# Reading a binder against a GGDEF domain, one variant at a time

The target is a GGDEF domain-containing protein from Holdemanella.

Target sequence: MTGILNRRSREKMIERVLNNKVSGMMCLVDCDKFKSINDMYGHMAGDEVIVAIAHTLQKSCRDKDVVMRLGGDEFVLFIPGVTERKCANAFFKRLFENLKQIQIESIKDHPIIMSLGACIYDGKEELTFDELYCRADMAMYQSKKVEGYSATIYKKK

Starting design, a 68-residue minibinder: PPPPSALSPAARRERRAQLRAVFRVLKDFIDNGPPDLSREEAKALRRALGFMLEILLNGSEPDFETIR

Folding the sequences together gives this model.
């Protein structure tokens, strides 16, 4: 499949946003224990989960938002204009509610749990895509330490 | 070695550029590297590399705020 090609096109879109100093929030979304879903229910079930997550993310985002699949069960969002903690929290709550509604017949006995990690970009710091991604990924790692749905925002000390 | 905050502004910029260059080389190796590196191993290495870069550039561990 052309997932890598789509990733490259989307990465360039996000790099252009950063080069133009557009403020906003990068958010990583990852399905907890996705390998277990594939192991227990097969790769077709895993693909259904991926499709459901992708559709839900698209529905939860505006046309100006960027939604990108990195590969497997990892997604990157860039949400222009979300630069305040309370706006970020409102977005997370809405996204959680939408993600919790995913129901897949083939794995109906297995909960789909997502972890989110985010970094707000102020439009001023010189950052590459990879650097912003790493900050959001460190935040997502903190979310993975908590059972159930959680979102973590990176804060520069 | 002295902490990053002890360097002149110019020296800090040069150090940041050097660390970013090293990070890019190592990340590219992980992303395009050995065939026996699993997806999970590559992900863990990228996370560790990113964490190291953040500490080296900013001199301390980042902070976080988690919401359930």
């Amino acid at each position: 499949m052309t997932g890598i090609l789509n990733r490259r096109s989307r990465e360039k879109m996000i790099e252009r946003v950063l080069n133009n100093k557009v403020s906003g929030m990068m958010c990583l979304v990852d399905c907890d224990k996705f390998k277990s879903i594939n192991d227990m229910y097969g790769h077709m079930a895993g693909d259904e989960v991926i499709v459901a997550i992708a559709h839900t993310l698209q529905k939860s985002c505006r046309d100006k938002d960027v939604v990108m699949r990195l590969g497997g069960d990892e997604f990157v969002l860039f949400i222009p204009g979300v630069t305040e903690r309370k706006c970020a929290n409102a977005f997370f709550k809405r996204l959680f509610e939408n993600l919790k509604q995913i129901q897949i017949e083939s794995i109906k006995d297995h909960p789909i749990i997502m972890s989110l990690g985010a970094c707000i970009y102020d439009g001023k710091e010189e950052l590459t895509f990879d650097e912003l991604y790493c900050r959001a990924d460190m935040a997502m790692y903190q979310s993975k330490k908590v059972e159930g749905y959680s979102a973590t925002i990176y804060k520069k000390k | 070695p002295p902490p990053p905050s002890a360097l002149s502004p110019a020296a800090r910029r040069e150090r940041r550029a050097q660390l970013r260059a090293v990070f890019r080389v190592l990340k590219d190796f992980i992303d395009n590297g050995p065939p026996d590196l699993s997806r999970e191993e590559a992900k863990a290495l990228r996370r560790a590399l990113g964490f190291m870069l953040e500490i080296l550039l900013n001199g301390s561990e980042p902070d976080f705020e988690t919401i359930r």

Every structure and every binding effect described here is computed, not measured; plausible as they may be, they remain predictions.

## R24->L, L53->A, D63->F

The first variant carries R24->L in helix 1, L53->A in helix 2 and D63->F in a loop. It is inferior by the score, so the starting design remains the best design so far. In that design R24 forms a salt bridge with the target's D130, L53 only grazes the target's E131, and D63 makes a backbone-to-backbone hydrogen bond with the target's K155. The variant's own placement is too uncertain to read new contacts. One likely cost is the positive charge at 24, which leucine cannot offer to D130.

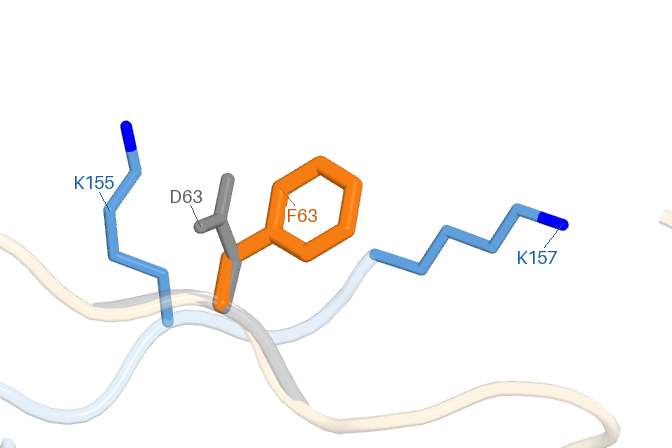
Close-up of D63->F, with the old side chain in gray, the new one in orange and the target's K155 and K157 in blue. Each close-up shows one of several predicted models, with close polar atoms joined by dashes; the text counts only contacts that most of the models share.

## E40->A, R47->K, E65->A, I67->Y

Now E40->A and R47->K in helix 2 meet E65->A and I67->Y in the strand. Predicted affinity is much lower, and nothing is carried forward. E40 has no steady contact to lose. R47, though, pairs with the target's D137 and packs on Y141; E65 pairs with the target's R85; I67 packs on the target's N89. The model does not settle on a pose for the variant. Alanine at 65 has no charge for R85, which probably hurts, but the four substitutions cannot be separated.

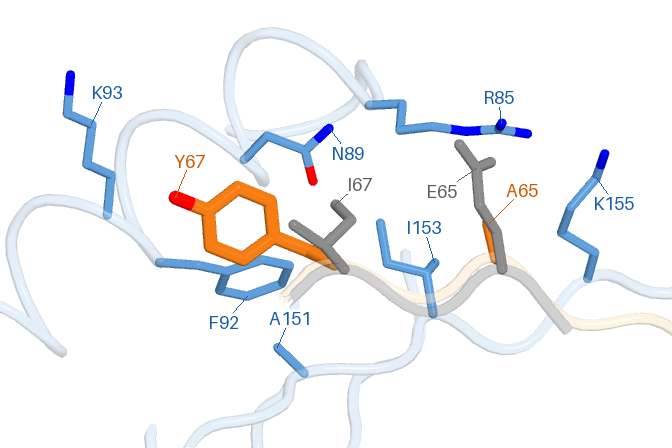
Close-up of I67->Y and E65->A, with target residues including R85, N89, F92 and I153.

## S60->D, E61->D, F64->V

This variant puts aspartate at 60 and 61, in the loop, and valine at 64, in the strand. It is a poorer predicted binder, and the best design so far stands. S60 and E61 make only marginal contact with the target's K157. F64 does far more, packing on the target's M138, A139, Q142, T152 and Y154. Where the new side chains go is unclear in the model. Valine is smaller than phenylalanine and has no ring, so it probably covers less of that surface.

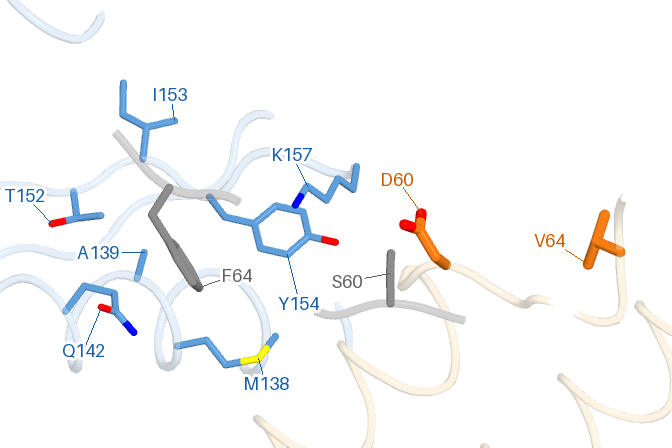
Close-up of F64->V and S60->D, with the variant laid onto the earlier design's pose and target residues including M138, Q142, Y154 and K157.

## R24->M, E40->I, P62->L, F64->W

Four substitutions come together: R24->M in helix 1, E40->I in helix 2, P62->L in the loop and F64->W in the strand. The modelled interaction gets far weaker, and the variant is set aside. P62 packs on the target's M138 and Y154, right beside F64's patch, and R24 again gives up its charge opposite D130. No trustworthy pose shows what replaces these contacts. Tryptophan is aromatic but larger than phenylalanine, and may simply not fit; the company it keeps leaves that open.

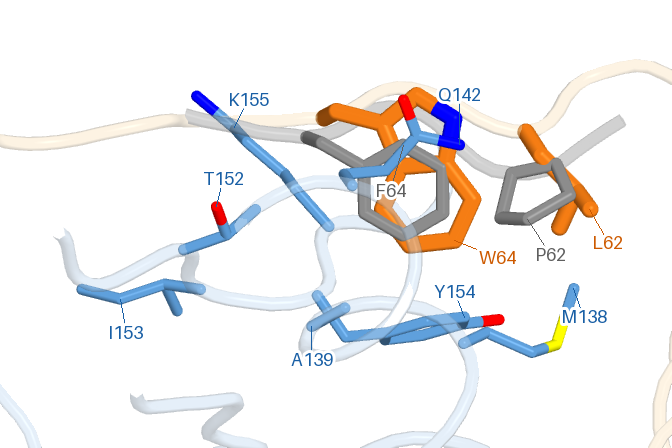
Close-up of F64->W and P62->L, with target residues including M138, A139, Q142 and Y154.

## Q18->F, F23->Y, K43->R, D63->E

Here Q18->F and F23->Y change helix 1, K43->R changes helix 2, and D63->E changes the loop. By the score, this variant is level with the best design so far, which is kept. F18, like Q18, has no steady contact. Y23 touches the target's C134 more lightly than F23 does. R43 keeps K43's salt bridge with the target's D30 and adds others with E74 and D137, while E63 keeps the backbone bond to K155 and gains a salt bridge with K157. The added charge pairs may be offset by the lighter touch at 23 and by P62 losing its packing on M138.

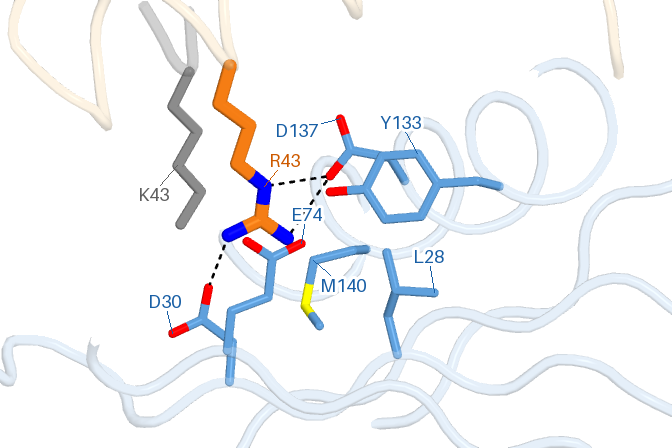
Close-up of K43->R, with target residues including D30, E74, Y133 and D137.

## R20->F, S60->T, F64->Y, I67->P

Phenylalanine enters at 20 in helix 1, threonine at 60 in the loop, and tyrosine at 64 and proline at 67 in the strand. The result is an inferior variant by the score, and it goes no further. R20 has a salt bridge with the target's E131 and a side-chain hydrogen bond to the backbone of E126. I67 packs on N89 and shares a backbone bond with the target's A151. The variant's contacts cannot be read with confidence. Proline has no backbone N-H to give, which may disturb the strand pairing at 67.

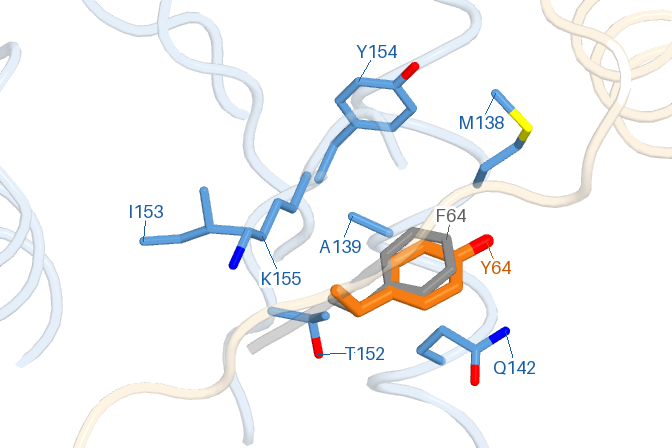
Close-up of F64->Y, with target residues including M138, A139, Q142 and T152.

## R20->M, F23->M, R39->M, E65->Q

Methionine replaces R20 and F23 in helix 1 and R39 in helix 2, while glutamine replaces E65 in the strand. This is a poorer predicted binder, and the best design so far is unchanged. R39 forms a salt bridge with the target's E74 and bonds to the backbone of G71; R20 and E65 pair with E131 and R85. With no reliable pose, the new contacts are unknown. Still, three charges facing opposite charges on the target are gone at once, a likely reason for the loss.

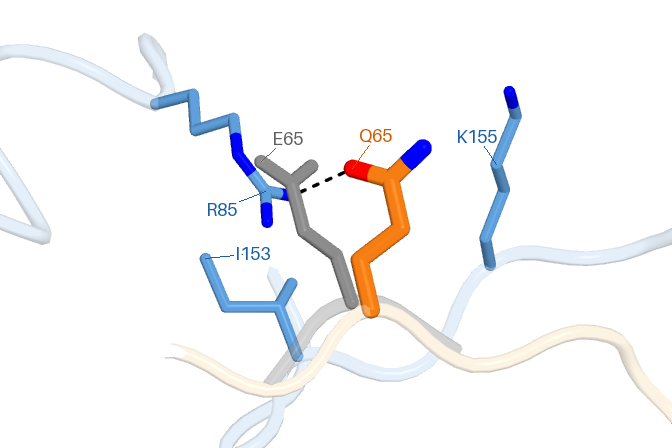
Close-up of E65->Q, with the target's R85, I153 and K155.

## K43->R, S60->T

With only K43->R in helix 2 and S60->T in the loop, predicted affinity is about the same. The variant is not adopted. R43 again reaches the target's D30, E74 and D137, and T60 grazes K157 just as S60 does. R47 picks up packing on the target's M138, but E54 and P62 lose theirs. The gains in charge pairing are perhaps balanced by this reshuffling around M138.

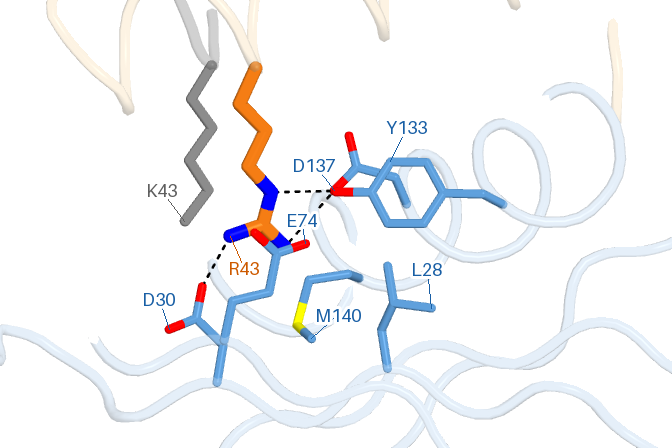
Close-up of K43->R, with target residues including L28, D30, E74 and D137.

## R39->A, F64->E, E65->H, I67->H

This variant combines R39->A in helix 2 with F64->E, E65->H and I67->H in the strand. Its modelled interaction is weaker, so the earlier design is retained. R39's link to E74 cannot survive as alanine, and F64, E65 and I67 are all contact residues. No dependable pose emerges. Glutamate is charged where F64 lies against M138 and A139, and burying that charge is probably costly.

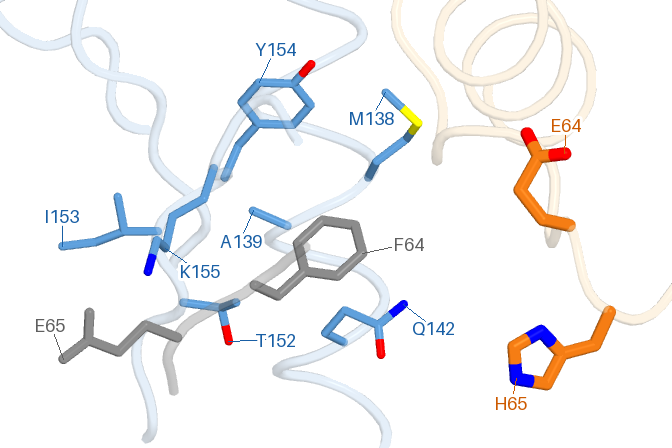
Close-up of F64->E and E65->H, with the variant laid onto the earlier design's pose and target residues including M138, A139, I153 and K155.

## R20->K, R47->K, F51->I

Two arginines become lysine, R20 in helix 1 and R47 in helix 2, and F51, also in helix 2, becomes isoleucine. Predicted affinity falls a long way, and the variant is dropped. Both positive charges remain, so charge alone does not account for the drop. R20 packs on E131, R47 on Y141 and F51 on M138, all on the target, but the variant's pose is too uncertain for comparison. Lysine lacks arginine's broad, flat end group, and isoleucine lacks a ring, so poorer packing is a reasonable guess.

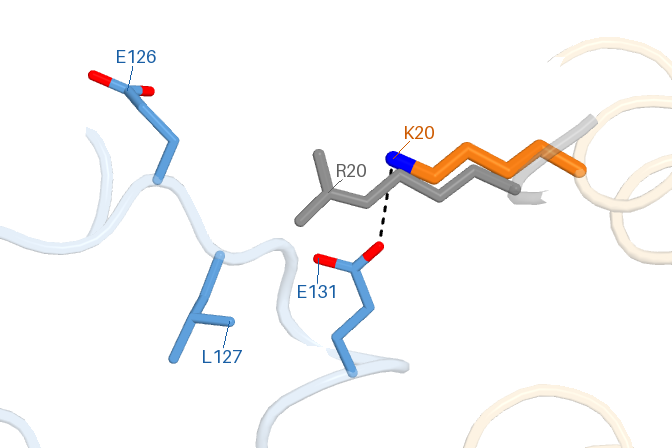
Close-up of R20->K, with the target's E126, L127 and E131.

## E65->D, R68->N

E65->D, in the strand, is paired with R68->N, in the loop after it. The variant scores much the same as the best design so far, which stays in place. D65 keeps the salt bridge with the target's R85 and the backbone bond with I153. N68 only brushes V146, Y149 and S150, where R68 packs on V146. Keeping the negative charge at 65 probably helps the variant hold level.

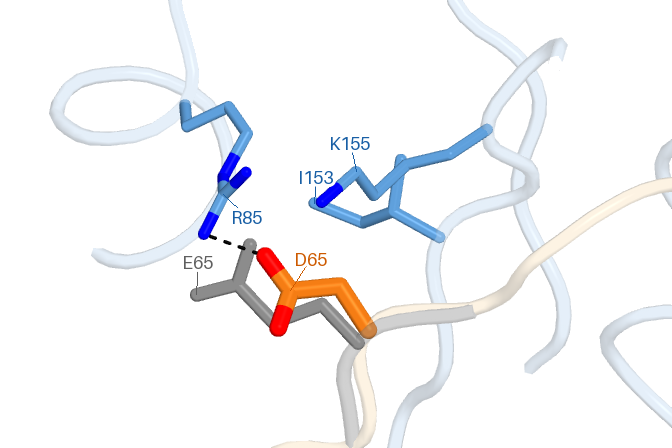
Close-up of E65->D, with the target's R85, I153 and K155.

## R20->H, R47->F, D63->Y, E65->Y

Histidine comes in at 20 in helix 1, phenylalanine at 47 in helix 2, and tyrosine at both 63 in the loop and 65 in the strand. For all that change, the predicted binding hardly moves, and the variant is not carried forward. H20 still packs on the target's E131, F47 on M138, Y141 and Q142, and Y65 on R85, though the salt bridges at these three positions are gone. Y63 keeps its backbone bond and packs on K155 and K157. Elsewhere K27 loses its salt bridge with D130, while R16 gains one with E131. Aromatic packing may make up for the lost charge pairs.

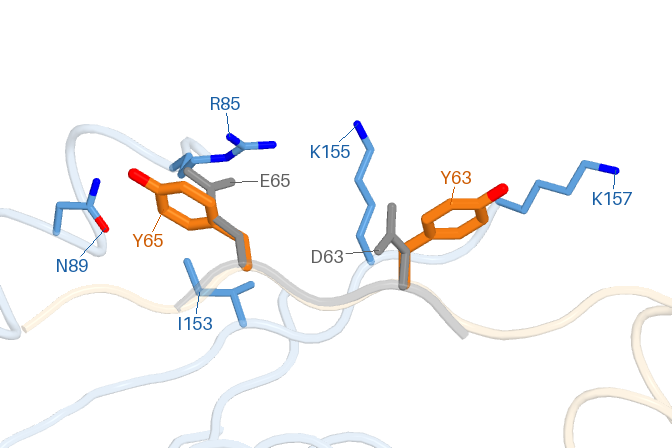
Close-up of E65->Y and D63->Y, with target residues including R85, I153, K155 and K157.

## R16->Y, K27->M, E65->R

R16->Y and K27->M alter helix 1, and E65->R reverses a charge in the strand. The variant is inferior by the score, leaving the best design so far as it was. R16 has no steady contact in that design, but K27 pairs with the target's D130 and E65 with R85. The new arrangement is not modelled with confidence. Arginine at 65 would face the target's R85 with like charge, a plausible source of repulsion.

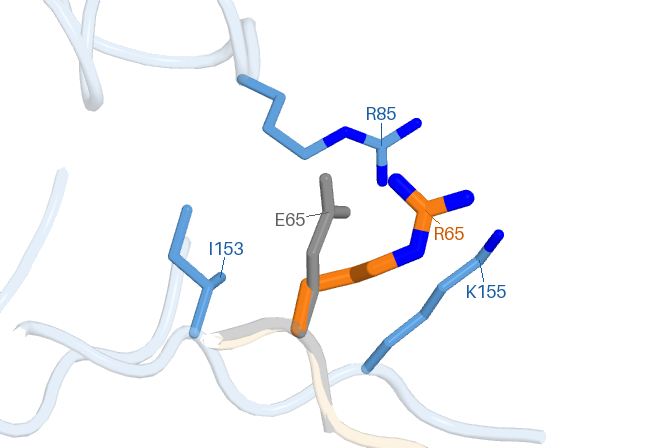
Close-up of E65->R, with the target's R85, I153 and K155.

## K43->R, R46->K, F51->Y

All three substitutions lie in helix 2: K43->R, R46->K and F51->Y. This variant is superior by the score and becomes the best design so far. R43 pairs with the target's D30, E74 and D137; K46 just reaches C134; Y51 keeps F51's packing on M138. R16 also gains a salt bridge with E125. The extra charge pairs may help, yet K43->R holds level in two earlier combinations, so the gain cannot be pinned on it alone.

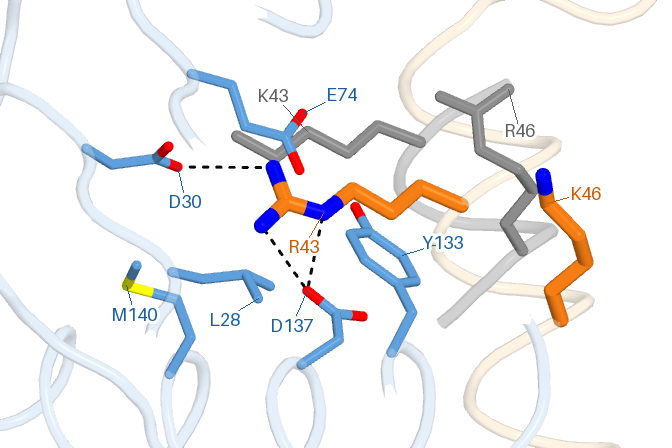
Close-up of K43->R and R46->K, with target residues including D30, E74, Y133 and D137.

## F64->S, T66->Q

Two strand residues change, F64->S and T66->Q. The outcome is a much poorer predicted binder, and the new best design so far is untouched. F64 covers its usual patch from M138 to Y154, and T66 packs on and hydrogen-bonds to the target's T152. The model offers no clear replacement contacts. Serine is small and polar, so it probably leaves much of the F64 patch uncovered, though T66->Q may share the blame.

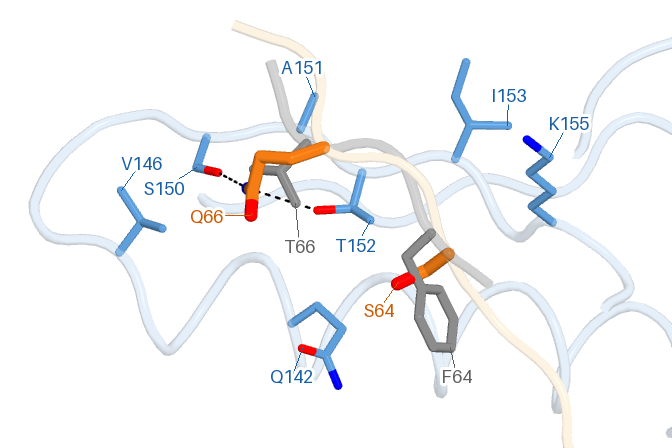
Close-up of F64->S and T66->Q, with target residues including Q142, V146, T152 and I153.

## E54->S, E65->F

E54->S in helix 2 joins E65->F in the strand. Predicted affinity is lower, and neither substitution is kept. E54 has a salt bridge with the target's R135 and a hydrogen bond to Y154; S54 merely skims Y154. F65 still packs on R85 and keeps its backbone bond with I153, but its salt bridge is gone. Losing two charge pairs together is the likely cost, with the share of each unknown.

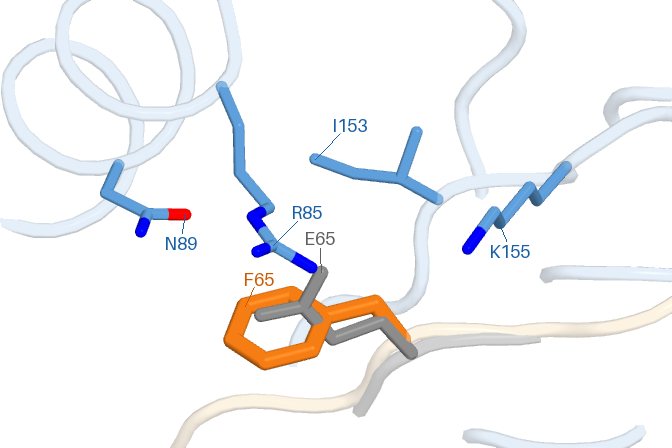
Close-up of E65->F, with the target's R85, N89, I153 and K155.

## D63->E, R68->Q

Two loop positions change, D63->E and R68->Q. The modelled interaction gets stronger, and both substitutions join the best design so far. E63 keeps the backbone bond with K155 and adds a salt bridge with the target's K157. Q68 packs on V146 and S150, while R68's hydrogen bond to the backbone of E147 is no longer seen. The new charge pair at 63 fits the gain, but the two changes are not tested apart.

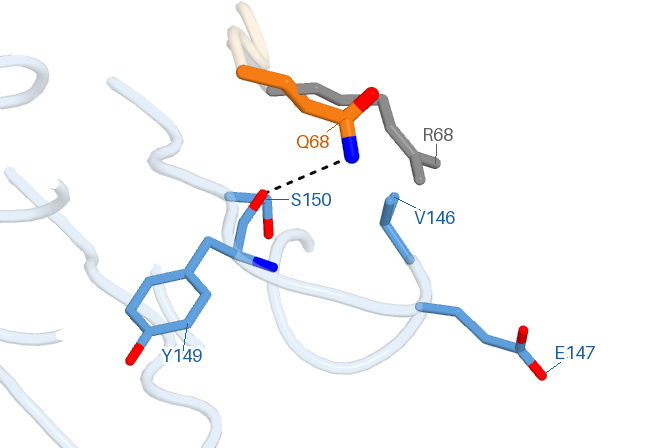
Close-up of R68->Q, with the target's V146, E147, Y149 and S150.

## P1->L, Q18->F, A42->K, L49->V

This variant changes P1->L at the start of the chain, Q18->F in helix 1, and A42->K and L49->V in helix 2. It is a far better predicted binder and becomes the best design so far. Yet none of the four positions has a steady contact with the target, before or after. Contacts shift elsewhere: R16 now bonds to the backbone of E126, R20 packs on E126, and R43 hydrogen-bonds to Y133. These shifts are modest beside the size of the gain, which the contacts do not really explain.

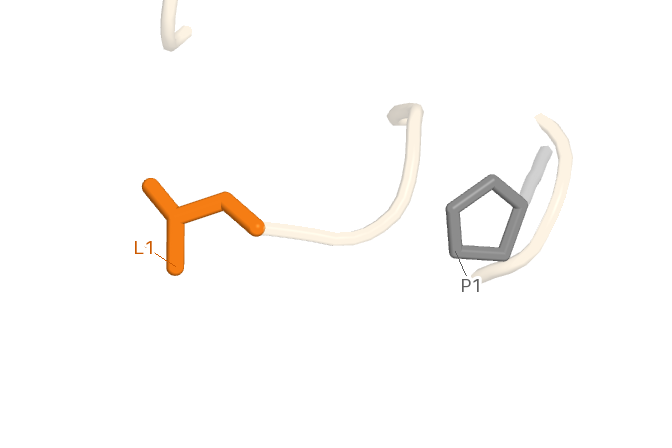
Close-up of P1->L, with the old binder laid onto the new pose and no target residue close enough to be drawn.

## E63->D, I67->F, Q68->R

E63->D and Q68->R restore the starting residues in the loops, and I67->F enlarges a strand side chain. The variant is inferior by the score, and the best design so far holds. D63 and F67 keep their backbone bonds with the target's K155 and A151. F67 packs on N89 and F92 as I67 does, and adds I153. R68 keeps V146 but loses S150 and the bond to E147's backbone. The contacts give no single culprit; the bulk of F67 is one possibility.

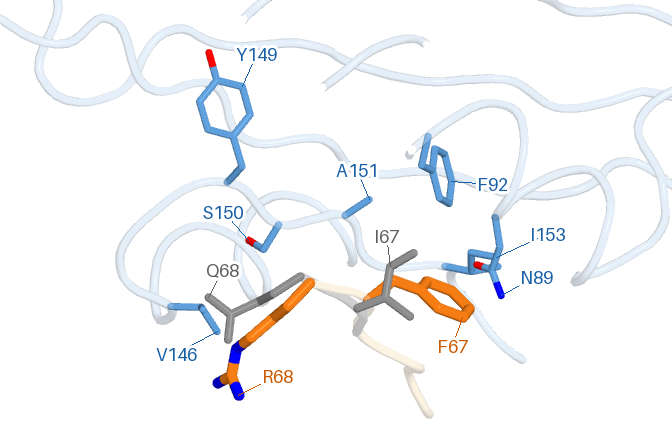
Close-up of I67->F and Q68->R, with target residues including N89, F92, V146 and I153.

## The overall best

The overall best is the design carrying P1->L, Q18->F, A42->K, K43->R, R46->K, L49->V, F51->Y, D63->E and R68->Q. Its predicted affinity is far higher than that of the starting design.

Final design: LPPPSALSPAARRERRAFLRAVFRVLKDFIDNGPPDLSREEKRALKRAVGYMLEILLNGSEPEFETIQ

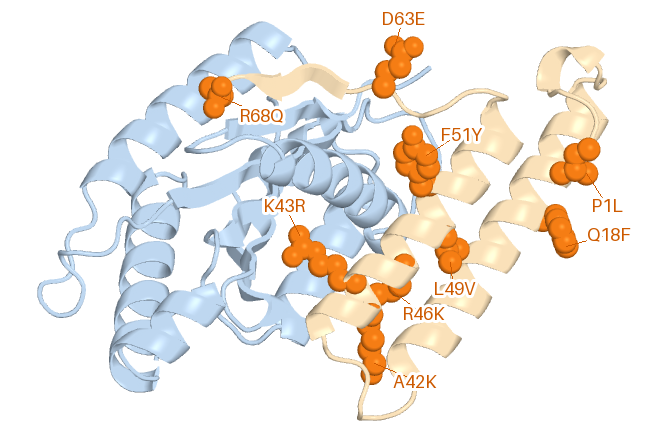
The whole final complex, with the target in pale blue, the binder in pale orange and the side chains that differ from the start as orange spheres.

## What this target wants from a binder

The predictions favor a phenylalanine at 64, against the target's M138, A139, Q142, T152 and Y154. Valine, tryptophan, tyrosine, glutamate and serine all appear in weaker variants, though never alone. Isoleucine at 67, beside N89 and F92, looks similarly hard to replace: tyrosine, proline, histidine and phenylalanine all come with losses, again in company.

The two helices want positive side chains facing the target's acids: R20 toward E131, K27 toward D130, R39 toward E74, and R43 toward D30, E74 and D137. Uncharged replacements at 20, 27 and 39 mostly accompany losses; histidine at 20 holds level in one combination. At 47, arginine is the safe choice. Lysine there appears in two much weaker variants, while phenylalanine holds level once, so packing seems to matter as well as charge. At 51 an aromatic ring is favored over isoleucine, on thin evidence.

Negative side chains suit 54, 63 and 65, near the target's R135, K157 and R85. At 65, aspartate holds level and so does tyrosine in one combination, but alanine, glutamine, histidine, arginine and phenylalanine all sit in weaker variants. At 68, a polar side chain serves well, with glutamine part of an improvement.

What to avoid, then, is shrinking or charging position 64, reversing the charge at 65, and stripping the helices of their positive charges. And the largest predicted gain comes from four positions that do not touch the target, a reminder that the interface is not the whole story.